# Mutational analysis of a helical minibinder against an SCP2 domain

The starting design was an 86-residue minibinder with three helices, modelled against an SCP2 domain-containing protein from an Anaerolineaceae bacterium, possibly a single domain of it. Its first helix lay along a largely hydrophobic surface of the target, while the other two covered a neighbouring methionine-rich helix. All structures and binding outcomes were computed, and none was measured.

Target sequence: MTDFNTLINSLPGMVDAEDIKDLNGRIQFNLTGQGGGEWGVVLDDGKVSVNQGVMTQPQLTVKTSTEIAEKLLSGKVNPMMAFMTGKIKVSGDMALGMKLFNLLKQ

Starting binder sequence: MSESDVTKEIARRLLKIVIRIIKYVLYLELARSYFPEEAEELIRKARENEDNPEIQEELERRLERFVERVMRKAEEDKRRREEEKR

On binder helix 1, Ile10, Leu14 and Ile17 gathered around target Leu73, Ile19 met target Phe101 and Leu104, and Ile21 and Val25 rested against target Phe83. On helices 2 and 3, binder Ile43 and Leu63 shared target Met84. Each round mutated the running best binder, initially this design.

## Round 1: S33K and K45L

Binder Ser33, on helix 1, and Lys45, on helix 2, had no consistent contact with the target. With S33K and K45L, computed binding was essentially unchanged, and the starting design was retained. The pose shifted, but neither new side chain engaged the target, which probably explains why such different chemistry was tolerated.

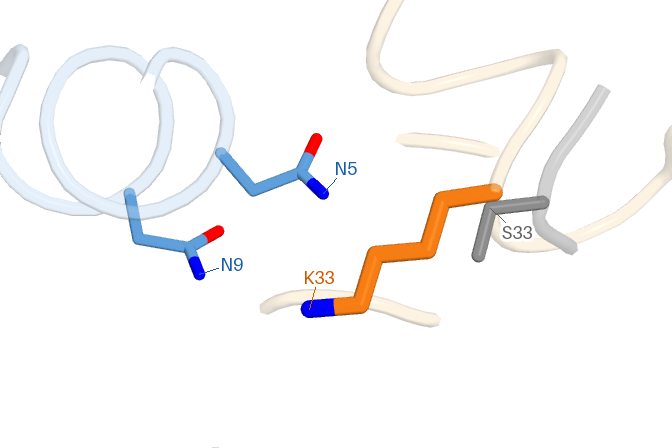
S33K near target Asn5 and Asn9, with the old binder overlaid on the new pose (old side chain gray, new one orange, target residues blue). These views use one predicted model apiece and draw its polar contacts as dashes; some don't hold up in repeat predictions, and the text doesn't count them.

## Round 2: I43H and E50A

I43H replaced a helix 2 residue lying against target Met84, and E50A shortened a loop residue touching target Thr85. The modelled interface improved, and this variant became the running best. Both contacts survived in a shifted pose, and the backbone of binder Ala50 formed a hydrogen bond to target Lys87. A smaller side chain may have let the loop settle closer, although the two mutations were not tested separately.

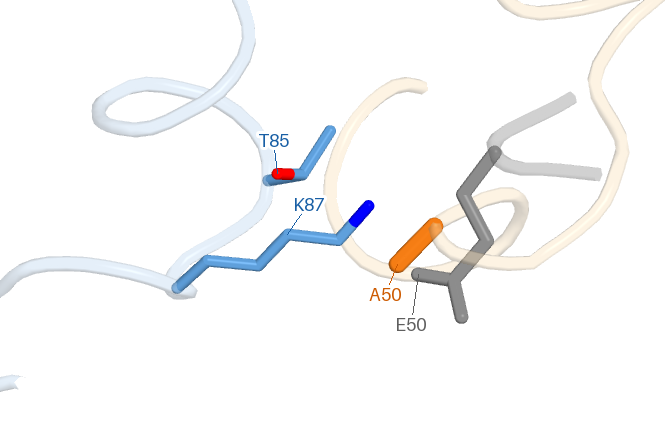
E50A beside target Thr85 and Lys87.

## Round 3: R12E and R20Q

R12E and R20Q removed two arginines from binder helix 1, where Arg12 had no stable partner and Arg20 only grazed target Leu72 and Pro79. Computed binding fell sharply, and the pair was discarded. Neither replacement made a firm contact, and as the binder moved, its Ile21 lost target Pro79. The sparse contacts of the mutated residues do not explain so large a loss.

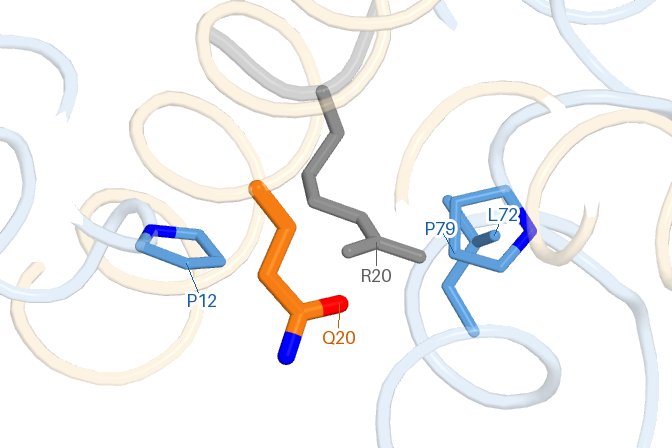
R20Q with target Pro12, Leu72 and Pro79.

## Round 4: E29A and A46E

E29A trimmed a helix 1 side chain that reached target Met94, while A46E enlarged a helix 2 residue seated against target Met84 and Thr85. By the model, the variant was far less likely to bind, and it was dropped. No reliable pose emerged, so its contacts are unknown. Crowding a charged glutamate into an alanine's space is one plausible cause, and losing the contact with target Met94 is another.

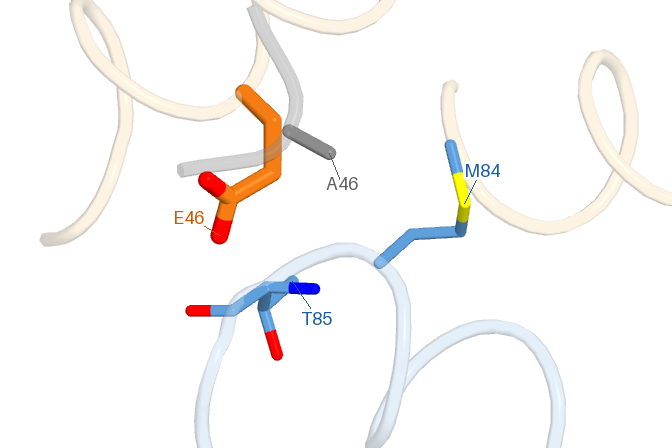
A46E near target Met84 and Thr85, with the variant overlaid on the earlier design's pose.

## Round 5: E9D and V25R

On helix 1, E9D altered a residue with no lasting target contact, and V25R one nestled among target Phe83, Val90 and Met94. The variant was predicted to bind more weakly and was not kept. Binder Arg25 still met target Phe83 and Met94 and hydrogen-bonded to the backbone of target Val90, but the pose changed. That bond may not have repaid the cost of placing a long, charged side chain in a nonpolar site.

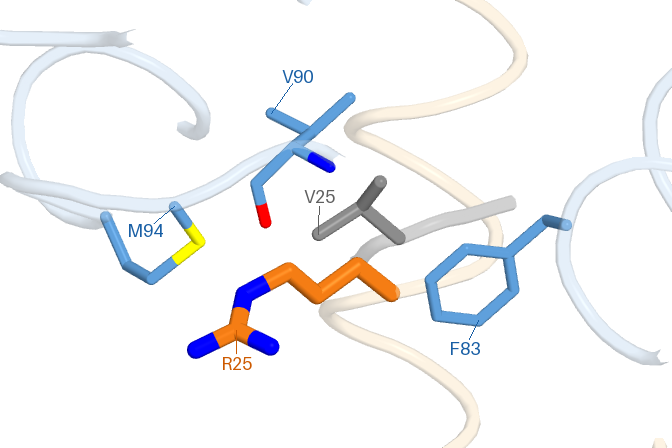
V25R among target Phe83, Val90 and Met94.

## Round 6: E64R and V67F

E64R and V67F both lay on binder helix 3, where Glu64 brushed target Asn78 and Met80 and Val67 scarcely reached the same methionine. Computed binding went up, and both mutations entered the running best. In the adjusted pose, binder Phe67 lay against target Met80 and Met84, Arg64 remained peripheral, and Ile10 regained target Leu7 and Leu73. Aromatic rings pair well with methionine, making the phenylalanine the likelier contributor, though its effect was not isolated.

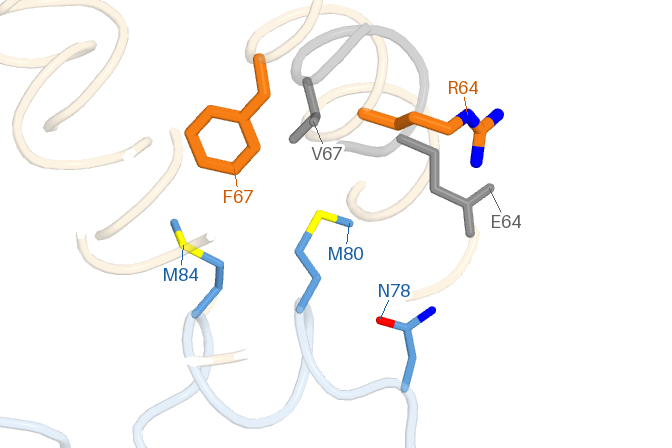
V67F and E64R with target Asn78, Met80 and Met84.

## Round 7: A11K and F67Y

A11K lengthened a helix 1 residue facing target Met14, and F67Y added a hydroxyl to the ring touching target Met80 and Met84. The combination was predicted to be severely damaging and was rejected. The binder shifted, with Lys11 now meeting target Val50 and Tyr67 keeping only target Met80. The lysine may have been too long for the original fit, or the hydroxyl too polar for the methionines.

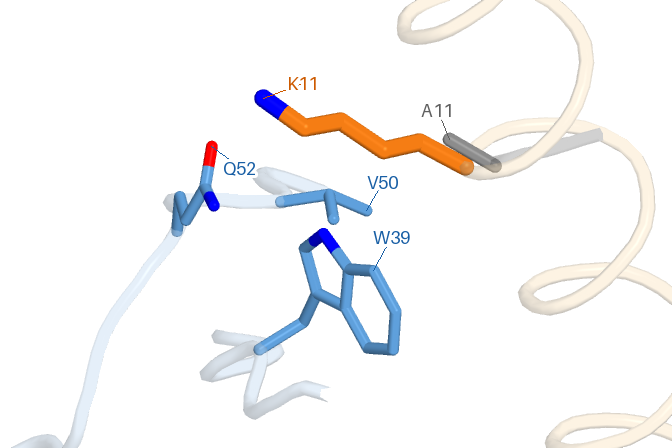
A11K with target Trp39, Val50 and Gln52, the old binder superimposed on the new pose.

## Round 8: R12K and F67L

R12K changed a residue that by now leaned on target Met14, while F67L removed the ring beside target Met80 and Met84. The modelled interface deteriorated, leaving the running best in place. Binder Lys12 met target Val48 in a displaced pose, and Leu67 only skimmed target Met80. Leucine seemingly lacked the reach to span both methionines, although the lysine may also have contributed.

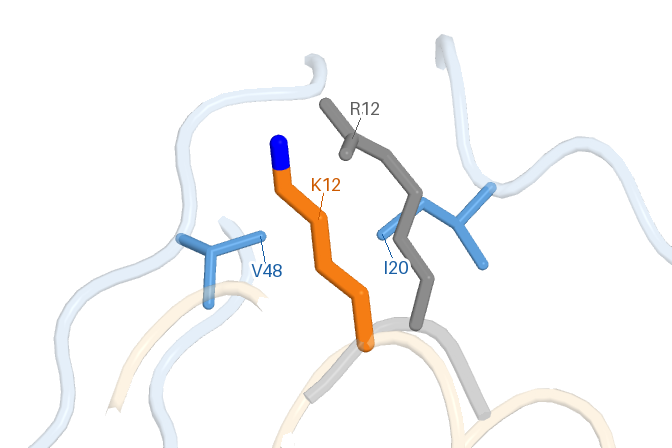
R12K with target Ile20 and Val48, the old binder superimposed on the new pose.

## Round 9: R20D and L63N

R20D reversed a helix 1 charge next to target Pro79, and L63N replaced a helix 3 leucine contacting target Met80, Met81 and Met84. Predicted binding was much weaker, so the variant was set aside. Binder Asp20 had no persistent contact, Asn63 hardly reached target Met80 and Met84, and Phe67 lost target Met80. A polar amide probably offered the methionine cluster too little nonpolar surface.

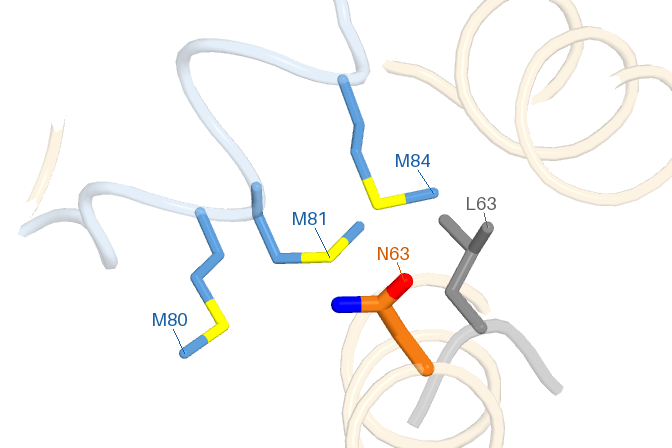
L63N facing target Met80, Met81 and Met84.

## Round 10: I19T and A46P

Before I19T and A46P, binder Ile19 rested on target Phe101 and Leu104, and Ala46 on target Met84 and Thr85. Computed binding went down, and neither mutation was retained. Binder Thr19 held only target Leu104. Binder Pro46 kept both partners, but the nearby Ala50 lost its hydrogen bond to target Lys87. Reduced hydrophobic coverage and distortion of helix 2 by proline are both plausible causes.

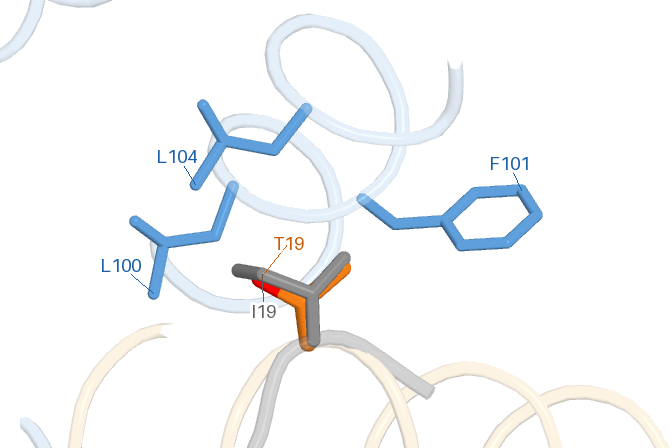
I19T with target Leu100, Phe101 and Leu104.

## Round 11: R20K and L28I

R20K and L28I were conservative helix 1 mutations, the first at a contact with target Pro79 and the second at contacts with target Phe83 and Met84. The model rated the variant less likely to bind, and the running best stood. Both new residues kept their partners, yet the pose shifted and binder Ile10 and Leu26 lost contacts. The local packing gives no clear reason.

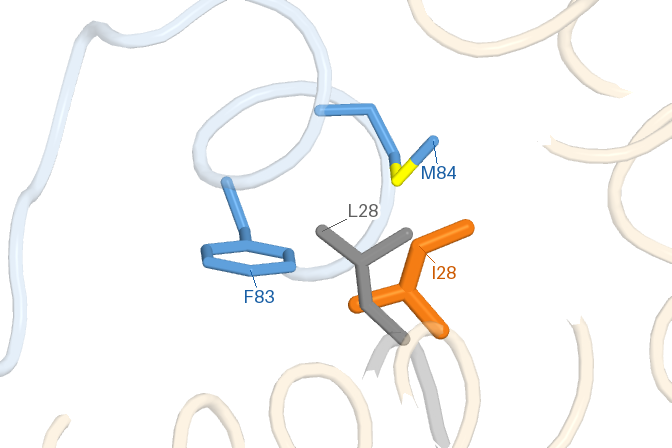
L28I beside target Phe83 and Met84.

## Round 12: T7S and I10T

Early in helix 1, T7S altered a residue in light contact with target Thr6, Leu7 and Ser10, and I10T one set against target Leu7 and Leu73. The pair was predicted to be damaging and was not carried forward. Binder Ser7 remained marginal, while Thr10 only grazed target Leu73. A smaller, more polar residue at position 10 probably could not bridge the two target leucines.

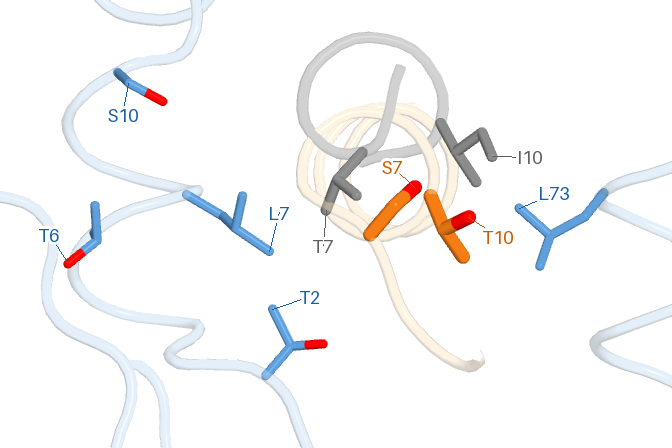
I10T and T7S with target Thr2, Thr6, Leu7, Ser10 and Leu73.

## Round 13: R20D and L63T

R20D again replaced the arginine at target Pro79, this time with L63T at the leucine touching target Met80, Met81 and Met84. The variant was predicted to bind far more tightly and became the running best. Binder Asp20 and Tyr24 both contacted target Pro79, and Thr63 held target Met80 and Met84.

This design differed from the round 9 variant only at position 63, so the model strongly preferred threonine to asparagine there. Threonine's methyl group may have preserved packing that the amide could not. How the gain over the previous running best divided between R20D and L63T remained unresolved.

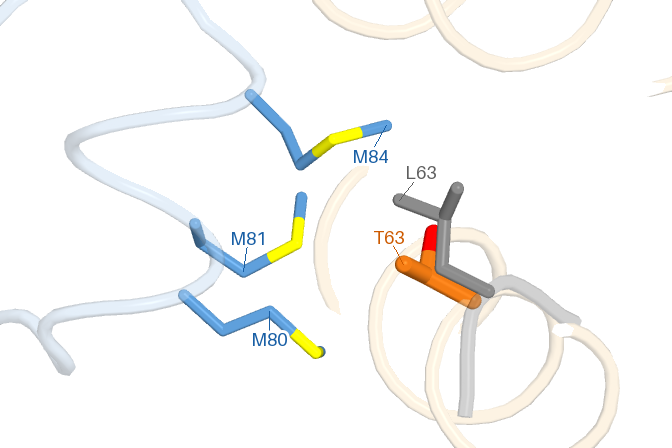
L63T facing target Met80, Met81 and Met84.

## Round 14: Y24M and A46T

Y24M removed a helix 1 ring spanning target Pro79, Met80 and Phe83, and A46T added bulk against target Met84 and Thr85. The modelled interface deteriorated markedly, and the variant was discarded. Binder Met24 lacked the contact with target Pro79. Binder Thr46 hydrogen-bonded to the backbone of target Met84, but Ala50 lost its bond to target Lys87, as in round 10. Losing the broad ring, displacing the loop, or both could account for the decline.

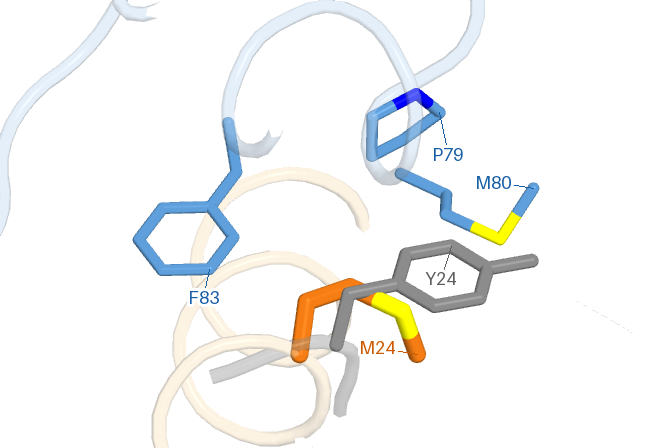
Y24M with target Pro79, Met80 and Phe83.

## Round 15: I10V and I22V

I10V and I22V each removed one carbon from a helix 1 isoleucine, the first touching target Leu7 and Leu73 and the second target Gly97 and Leu100. Computed binding dropped steeply, so both isoleucines stayed. Binder Val10 kept its partners, whereas Val22 no longer reached target Leu100. This suggests an underfilled site at position 22, without excluding a cost at position 10.

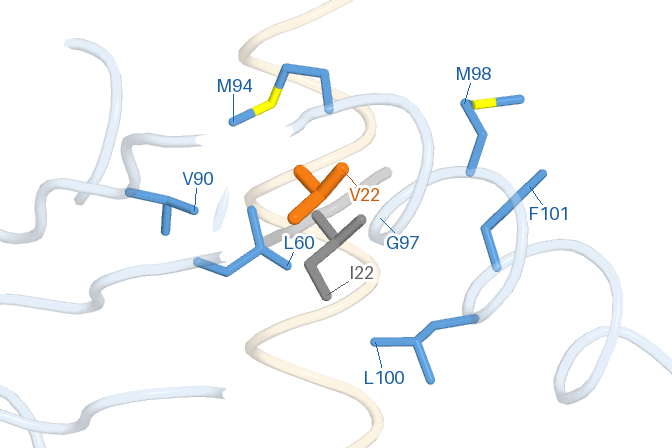
I22V amid target residues including Met94, Gly97, Leu100 and Phe101.

## Round 16: I22V and L28A

I22V, at the contact with target Gly97 and Leu100, was next paired with L28A, which shortened a residue lying on target Phe83. By the model, binding was much less likely, and the running best was unchanged. Binder Ala28 still touched target Phe83, but Val22 again lost target Leu100, and in both rounds Val25 lost target Val90. The repetition points toward I22V, although it was never tested alone.

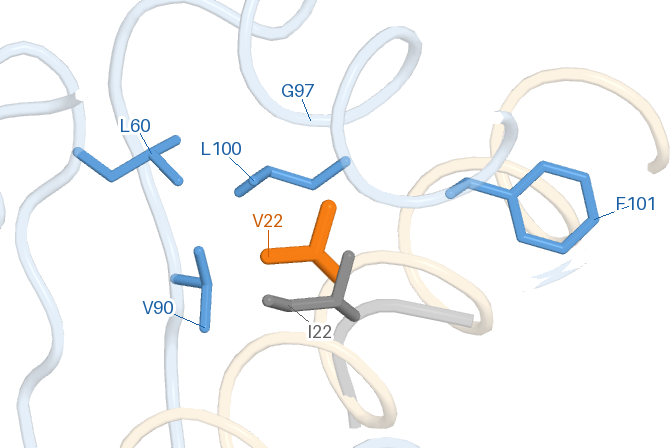
I22V with target Leu60, Val90, Gly97, Leu100 and Phe101.

## Round 17: L14Y and I22G

L14Y enlarged a helix 1 residue adjoining target Leu11, and I22G removed the side chain that met target Gly97 and Leu100. The mutations were predicted to be highly damaging and were rejected. Binder Gly22 made only a faint contact with target Phe101. In a shifted pose, binder Tyr14 lay against target Phe29, Leu31 and Trp39 and hydrogen-bonded to the tryptophan, while Lys8 and Ile10 lost their partners. The new contacts apparently could not offset an emptied hydrophobic site and a displaced helix.

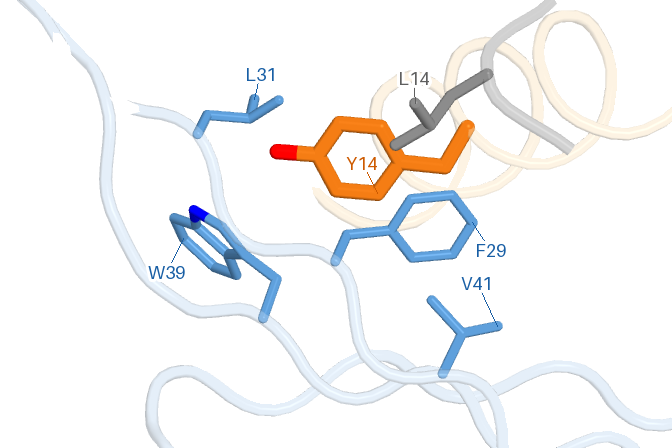
L14Y with target Phe29, Leu31, Trp39 and Val41, the old binder overlaid on the new pose.

## The final design

The best design overall came from round 13 and carried R20D, I43H, E50A, L63T, E64R and V67F. It was predicted to bind far more tightly than the starting design, with a confidently modelled interface.

Final binder sequence: MSESDVTKEIARRLLKIVIDIIKYVLYLELARSYFPEEAEELHRKARENADNPEIQEELERRTRRFFERVMRKAEEDKRRREEEKR

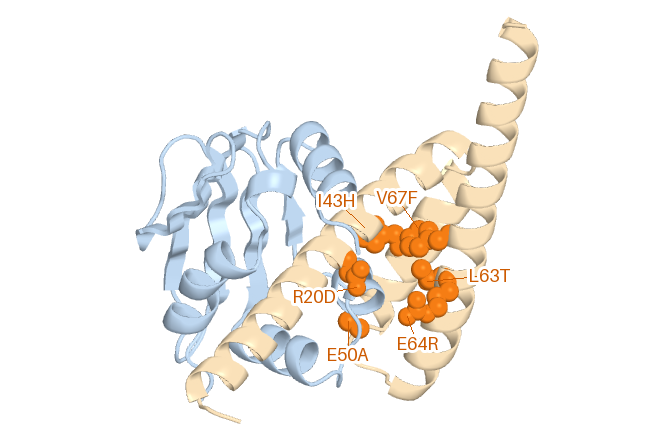
The final complex, with the target in pale blue, the binder in pale orange and the side chains that differ from the start as orange spheres.

## What the target wants from a binder

The predictions favor a long helix with a closely fitted hydrophobic face. On the binder, this means Ile10 against target Leu7 and Leu73, Ile19 against target Phe101 and Leu104, Ile22 reaching target Leu100, an aromatic Tyr24 over target Pro79, Met80 and Phe83, and a compact, nonpolar Val25 by target Val90 and Met94.

Over target Met80 and Met84, they favor phenylalanine at binder position 67 and threonine at 63, the latter in combination with Asp20. Alanines at binder positions 46 and 50 appear to suit the close approach to target Thr85 and the loop's backbone hydrogen bond to target Lys87.

Because mutations came in pairs, most single-position preferences are inferences. Within that limit, the predictions argue against shortening the helix 1 isoleucines, placing long charged residues at binder positions 11 or 25, enlarging Ala46, using asparagine at 63, or exchanging Phe67 for leucine or tyrosine. They favor preserving nonpolar packing over gaining a hydrogen bond at its expense.